Designing a minibinder against the copper chaperone PCu(A)C

This site on PCu(A)C from Balneatrix alpica asks a binder to cover exposed methionines and prolines while satisfying the charged side chains and backbone groups among them. The binder is a 90-residue helical protein. All structures and binding effects described here are computed predictions, and none has been measured.

Target sequence: MLKPLFNAALLCSAFLSASALAEVHITDAALRAIPPGAPNTAAFMTLHNDGDQAQVLVEVKVSQLAVKSVELHESSIQDGTMQMRQLQALEIPAKGEVTLQPGGLHVMLIGLQEALSQPQYEFTLVWASGDQQSVLVPVKEINKAEHSHSH

Starting binder sequence: MPVLSPAQKREVRREFRELLRRNGFDPDADPEEFERQLDNILLAIDWDLRRRGIRDPAEREAAFAELKIEFMLEGALPAYMARARARRRR

Folding the sequences together gives this model.
């Protein structure tokens, strides 16, 4: 009986710890669905920094997947001119937000060695502070049809 | 059943070559990697179009154009660049 009550208290402490970590919270997370055997995909999300200090994302891990690398990338498209570069870090301004979206900032998963068979995957965000934050990222179809079909 | 016409496949090949050049890569420097990533683009587009089931030809063409950009920028190009970085470290 004491162990279940102690575990419940730990869960409450975990919620309070999650509240302390709420300075950066994630919305609209998605991992692009791809065919079995496809080796590359991207993830998107919006990162919201409610705190008074900028936060710097330096690494993303997806330990549930056998993948050769997970990288932060920025692409741009202007009148048919497409450019892409790898980022070593991504700053989320104090009281600001950064949106990772198709055609812009994104998390690249390169060299997948298995199919995306789960409905969601745990991403670990590693901050320059050394803090780590987990987020569940669902596998979704990511296309303009979800936004443009409202007609 | 292939969804993409030979003309569409040629278009994707041409655009991926140009994309690589615009990003500072010579597609002829690693032709095996170029063809591998081109095949990945074509596979992903074919799979996505089959799944959508779009019957209207104009709507299918618009989806094809969107998917080219997405699978080139958020798939093949990053993978090609990662391969190029690995070659330089040797």

Each candidate is made from the template, the best design so far, and compared with it. Residues belong to the binder unless marked as the target's.

The first candidate, A82R, replaces an alanine that rests against target I110. We'd expect binding on par with the template's, so the template stays. The arginine adds contact with target K68 and S69, but R85 loses its hydrogen bond to target Q86, which may offset the gain.

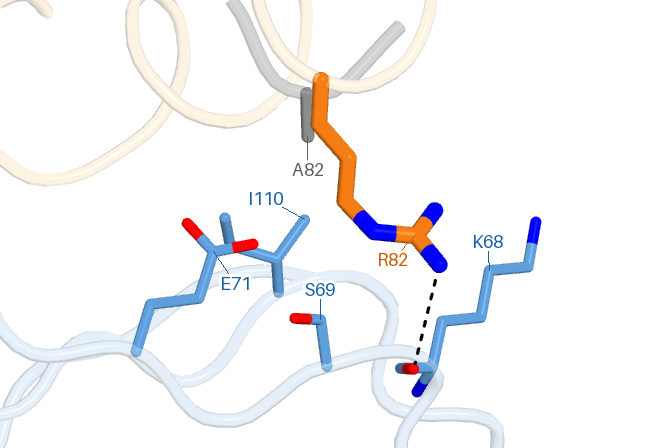
A82R beside target K68, S69 and I110, with the old side chain gray, the new one orange and target residues blue. These views use one predicted model apiece and draw its polar contacts as dashes; only those that persist from model to model count as bonds in the text.

Next, R22E replaces an arginine that grazes target G80 and T81, and A82L revisits the alanine on target I110. The pair is expected to strengthen the complex and is carried forward. E22 meets target T81 and hydrogen-bonds to the backbone of target M82, while L82 covers target K68 and I110. Either substitution could be responsible.

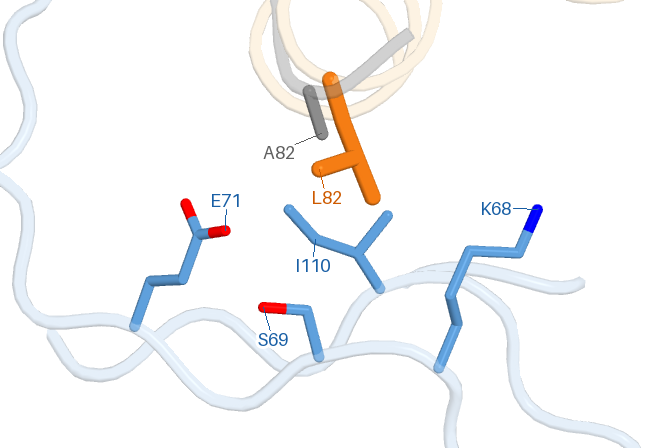
A82L beside target K68, S69 and I110.

W47M replaces a tryptophan lying across target A33, I34 and P35. The predicted effect is weaker binding, and W47 stays. Methionine reaches only target P35, suggesting that this loop needs the ring's broad face.

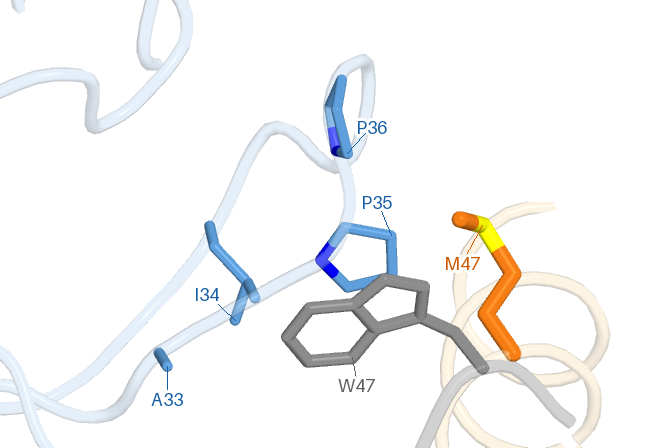
W47M beside target A33, I34 and P35.

M81F changes a methionine that touches target M84. It is predicted to do essentially nothing to binding and is set aside. The ring meets the same partner, and extra packing by L73 may balance hydrogen bonds lost from N23 and Q37.

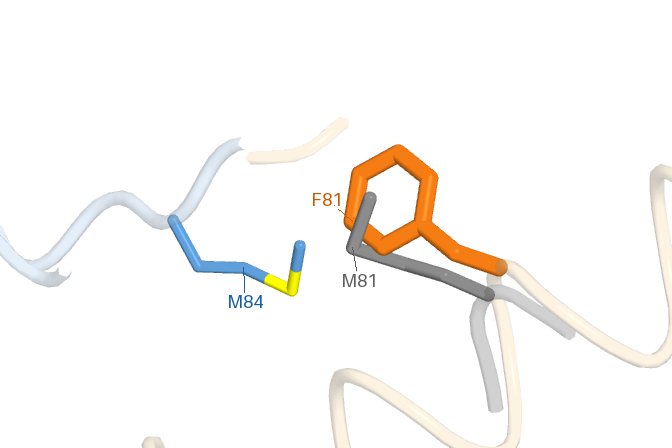
M81F beside target M84.

E22W and E74Y replace two glutamates. E22 contacts target T81 and M82, while E74 forms a salt bridge with target R32, lies against target F44, P102 and H106, and hydrogen-bonds to the backbone of target G103. The modelled interface is likely far worse, and both are dropped. The binder cannot be placed reliably, so no contacts explain the loss.

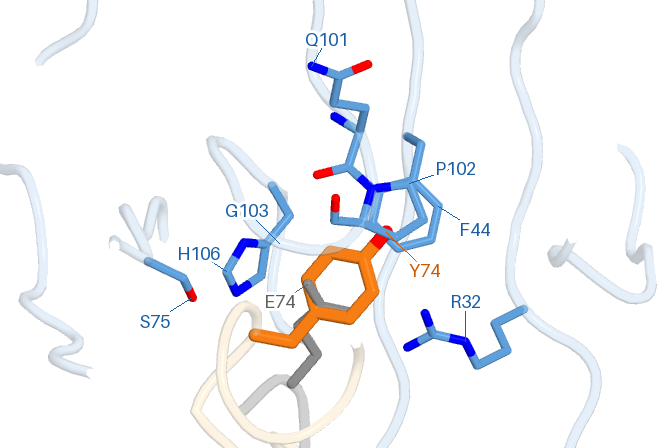
E74Y overlaid on the template's pose, beside target R32, F44, P102 and H106.

L19R, E22K and L73F alter three residues that contact target M82. We'd expect binding comparable to the template's, and none is kept. F73 spreads across target M82, Q83 and M84, perhaps compensating for R19 and K22, which only brush the surface.

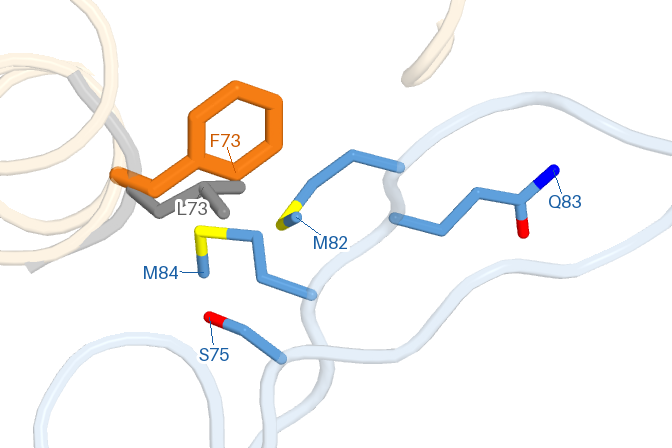
L73F beside target M82, Q83 and M84.

L19A shortens the helix 1 leucine resting on target M82. It is expected to strengthen the complex and joins the template. Alanine keeps that contact, while M72 gains target M82, I69 gains target I77 and L73 gains target S75. A smaller side chain may let helix 3 settle closer.

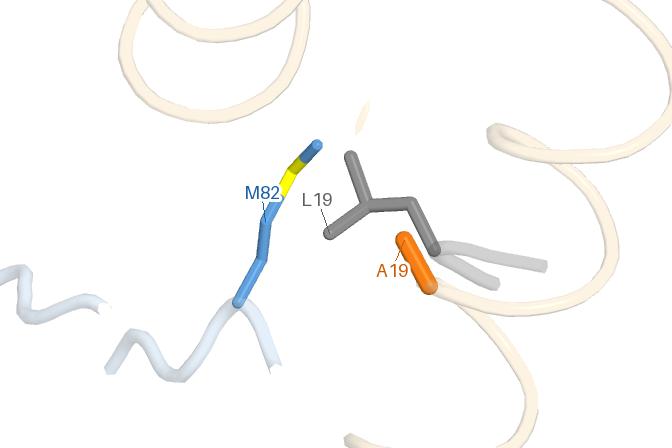
L19A beside target M82.

L43Y, A76G and L82Y come together. L43 touches target P35, A76 skims target N40, and L82 covers target K68, S69 and I110. The predicted effect is stronger binding, and all three are adopted. Y43 adds target A38 and a hydrogen bond to the backbone of target P36, Y82 keeps the leucine's partners, and G76 makes no lasting contact. The added loop contacts are a plausible cause, though no substitution is isolated.

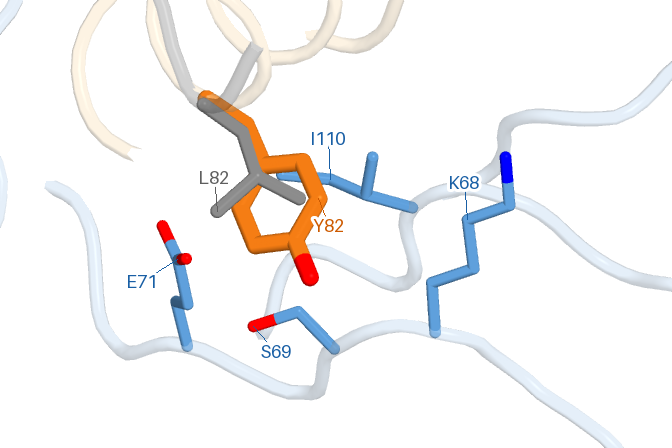
L82Y beside target K68, S69 and I110.

E22Q and P78A change a glutamate on target T81 and a proline seated among target H73, M84, M108 and I110. Predicted binding hardly moves, and the template stands. A78 keeps only target M108 and I110, a loss possibly repaid by hydrogen bonds from Q22 to target M82 and Q83.

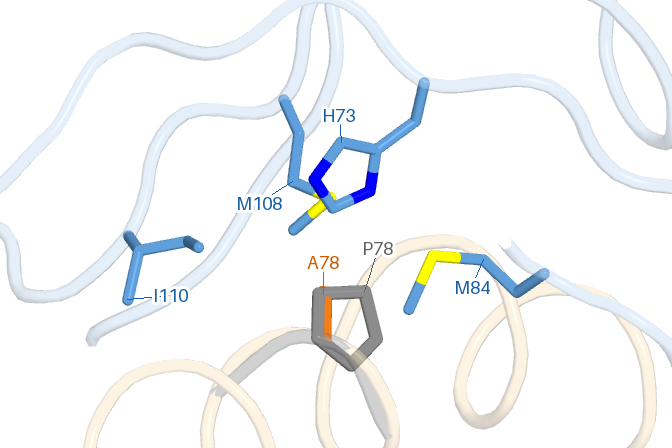
P78A beside target H73, M84, M108 and I110.

A79N enlarges an alanine in glancing contact with target N40 and I110. The computed interface is worse than the template's, so alanine stays. The asparagine hydrogen-bonds to target N40, but Q37 loses its own bond there, and Y43 and E74 lose some packing. The new bond may not repay this disturbance.

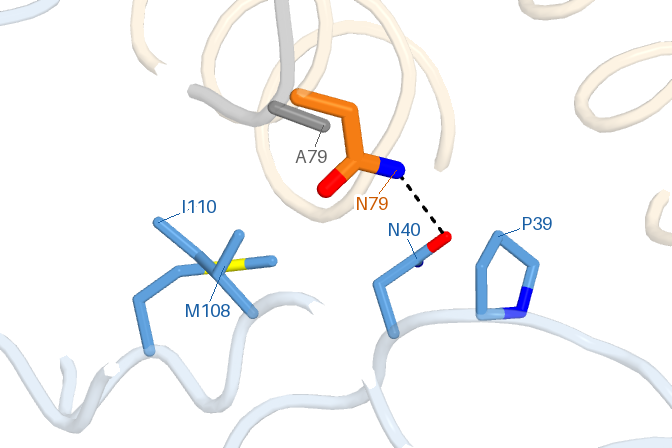
A79N beside target P39, N40 and I110.

Y43R, F71Y and R85E replace the tyrosine on the target's P35 loop, a phenylalanine against target R32, and an arginine bonded to target E71 and Q86. We'd expect binding to match the template's, and none is retained. Y71 holds target R32, R43 only skirts the loop, and E85 has no stable partner. The contacts do not explain why these losses cost so little.

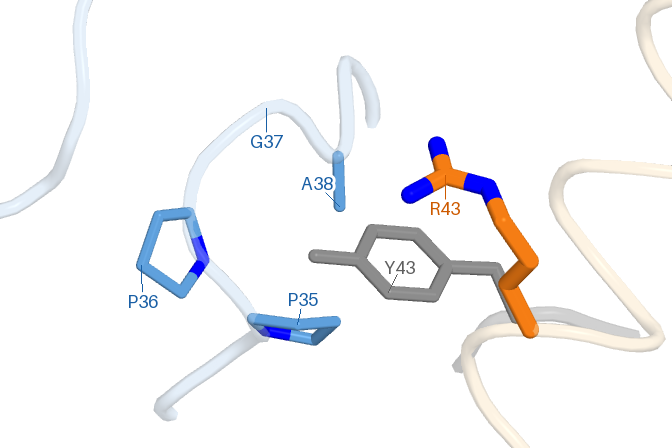
Y43R beside target P35, P36, G37 and A38.

A79L and M81F change the alanine near target N40 and I110 and the methionine on target M84. They are expected to weaken the complex and are discarded. F81 keeps its partner and L79 makes little contact, while Q37, Y43 and E74 suffer the same losses as with A79N. Since M81F alone looks neutral on an earlier template, bulk at 79 is the likelier cause.

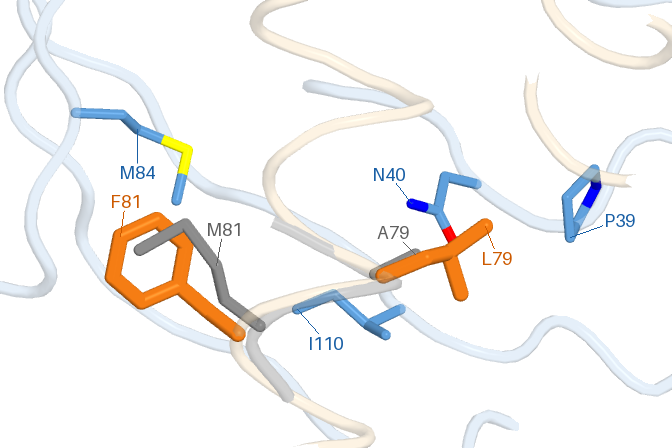
A79L and M81F beside target P39, N40, M84 and I110.

A19Q, L77Y and P78Y enlarge the alanine on target M82, a leucine grazing target M82 and M84, and the proline seated by target M108. The expected effect is much weaker binding, so the template holds. Q19 gains hydrogen bonds to the target backbone, but the binder shifts, Y77 finds no steady partner, and Y78 loses target M108 and I110. The larger side chains probably do not fit the original pose.

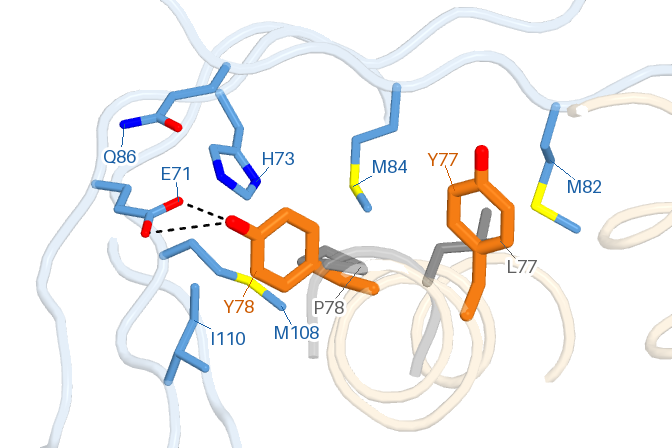
P78Y and L77Y beside target H73, M82, M84 and M108.

E22R and G75Y replace the glutamate on target T81 and a loop glycine lightly touching target N40 and M108. They are predicted to reduce binding greatly and are rejected. R22 keeps its partner and Y75 engages target A38 and N40, but Y43 and Q37 lose their contacts there, and A19 leaves target M82. Crowding at the turn is a plausible reason.

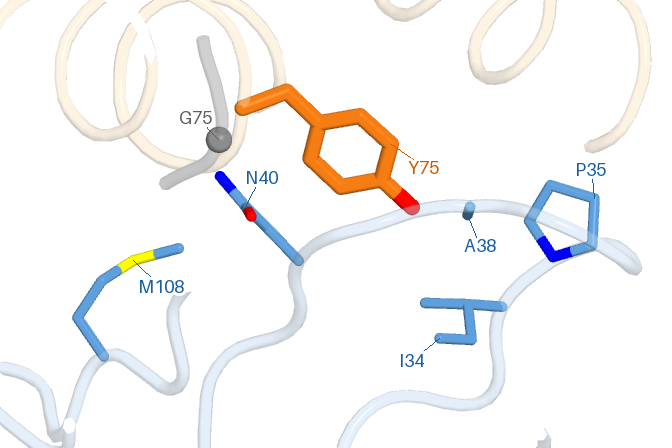
G75Y beside target A38, N40 and M108.

I69V and E74Y change an isoleucine on target I77 and M82 and the glutamate paired with target R32. The predicted interface is poorer, and neither is kept. Both new residues preserve the old contacts except the salt bridge, while P78 loses target H73 and I110. Lost charge and added bulk at 74 are the likelier causes, consistent with the earlier E74Y candidate.

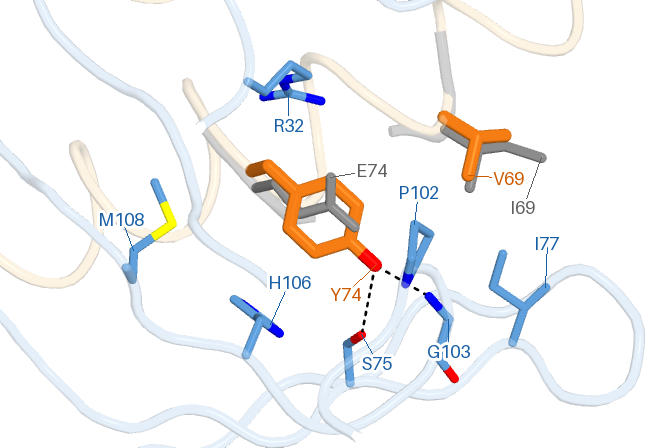
E74Y and I69V beside target R32, I77, P102 and H106.

R52K swaps an arginine that rests on target N143. We'd expect binding level with the template's, so arginine remains. Lysine only brushes target I142 and N143, suggesting that this edge contact contributes little.

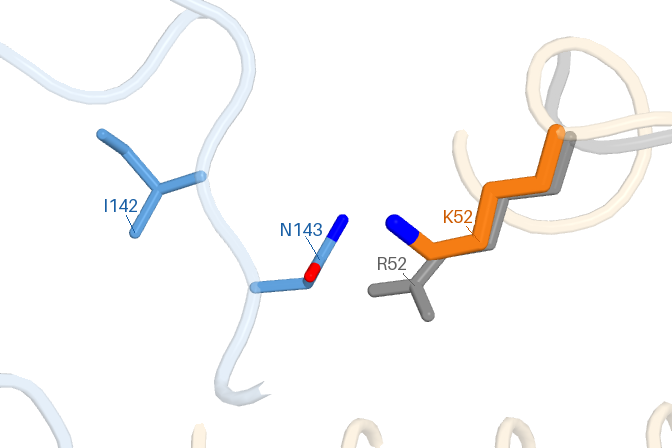
R52K beside target I142 and N143.

E22H, N23V and A79N alter the glutamate on target T81, an asparagine hydrogen-bonded to the backbone of target M82 and M84, and the alanine near target N40. They are expected to weaken the complex severely and are dropped. H22 keeps its partner and N79 meets target N40, but valine's side chain cannot form hydrogen bonds. That loss probably compounds the cost of A79N.

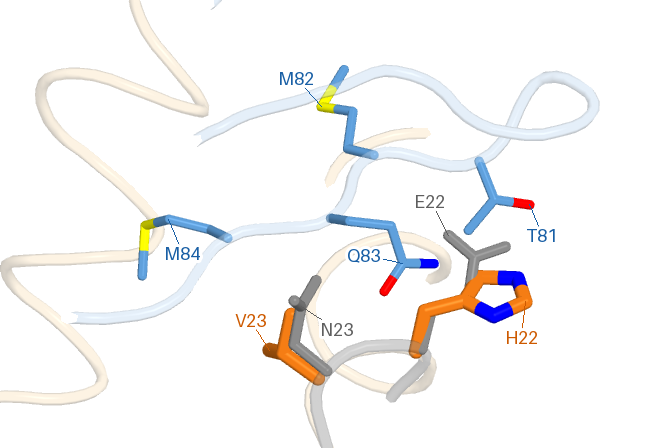
E22H and N23V beside target T81, M82 and M84.

The best design carries L19A, R22E, L43Y, A76G and A82Y. It is predicted to bind far better than the start, with a confidently modelled interface.

Final binder sequence: MPVLSPAQKREVRREFREALRENGFDPDADPEEFERQLDNILYAIDWDLRRRGIRDPAEREAAFAELKIEFMLEGGLPAYMYRARARRRR

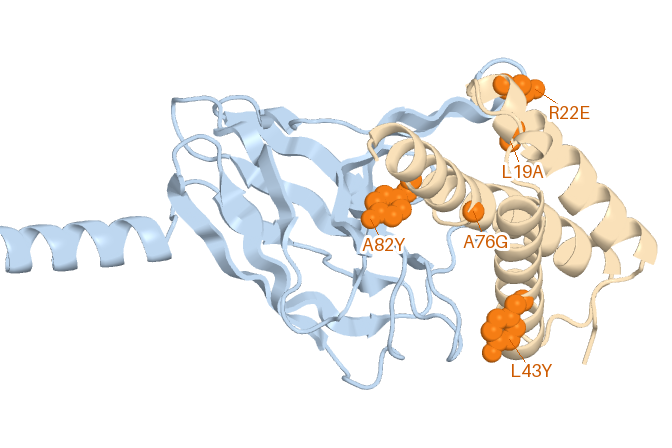
The final complex, with the target pale blue, the binder pale orange and side chains that differ from the start as orange spheres.

The predictions favor a binder that fits closely around target M82 and M84, with a small residue at 19, hydrophobic support from 69, 72 and 73, and an amide at 23 to bond with the target backbone. They favor a broad aromatic at 47 over the target's P35 loop, a carboxylate at 74 facing target R32, and a compact residue at 78 against target M108 and I110. Tyrosines at 43 and 82 and glycine at 76 are supported only as a group, while positions 52, 81 and 85 appear more tolerant.

They disfavor replacing W47 with methionine or enlarging A79. On the less direct evidence of combined substitutions, they also disfavor valine at 23 and tyrosine at 74, 75 or 78. Near target N40 and M108, small side chains that preserve the surrounding fit are expected to serve better than large ones that add contacts of their own.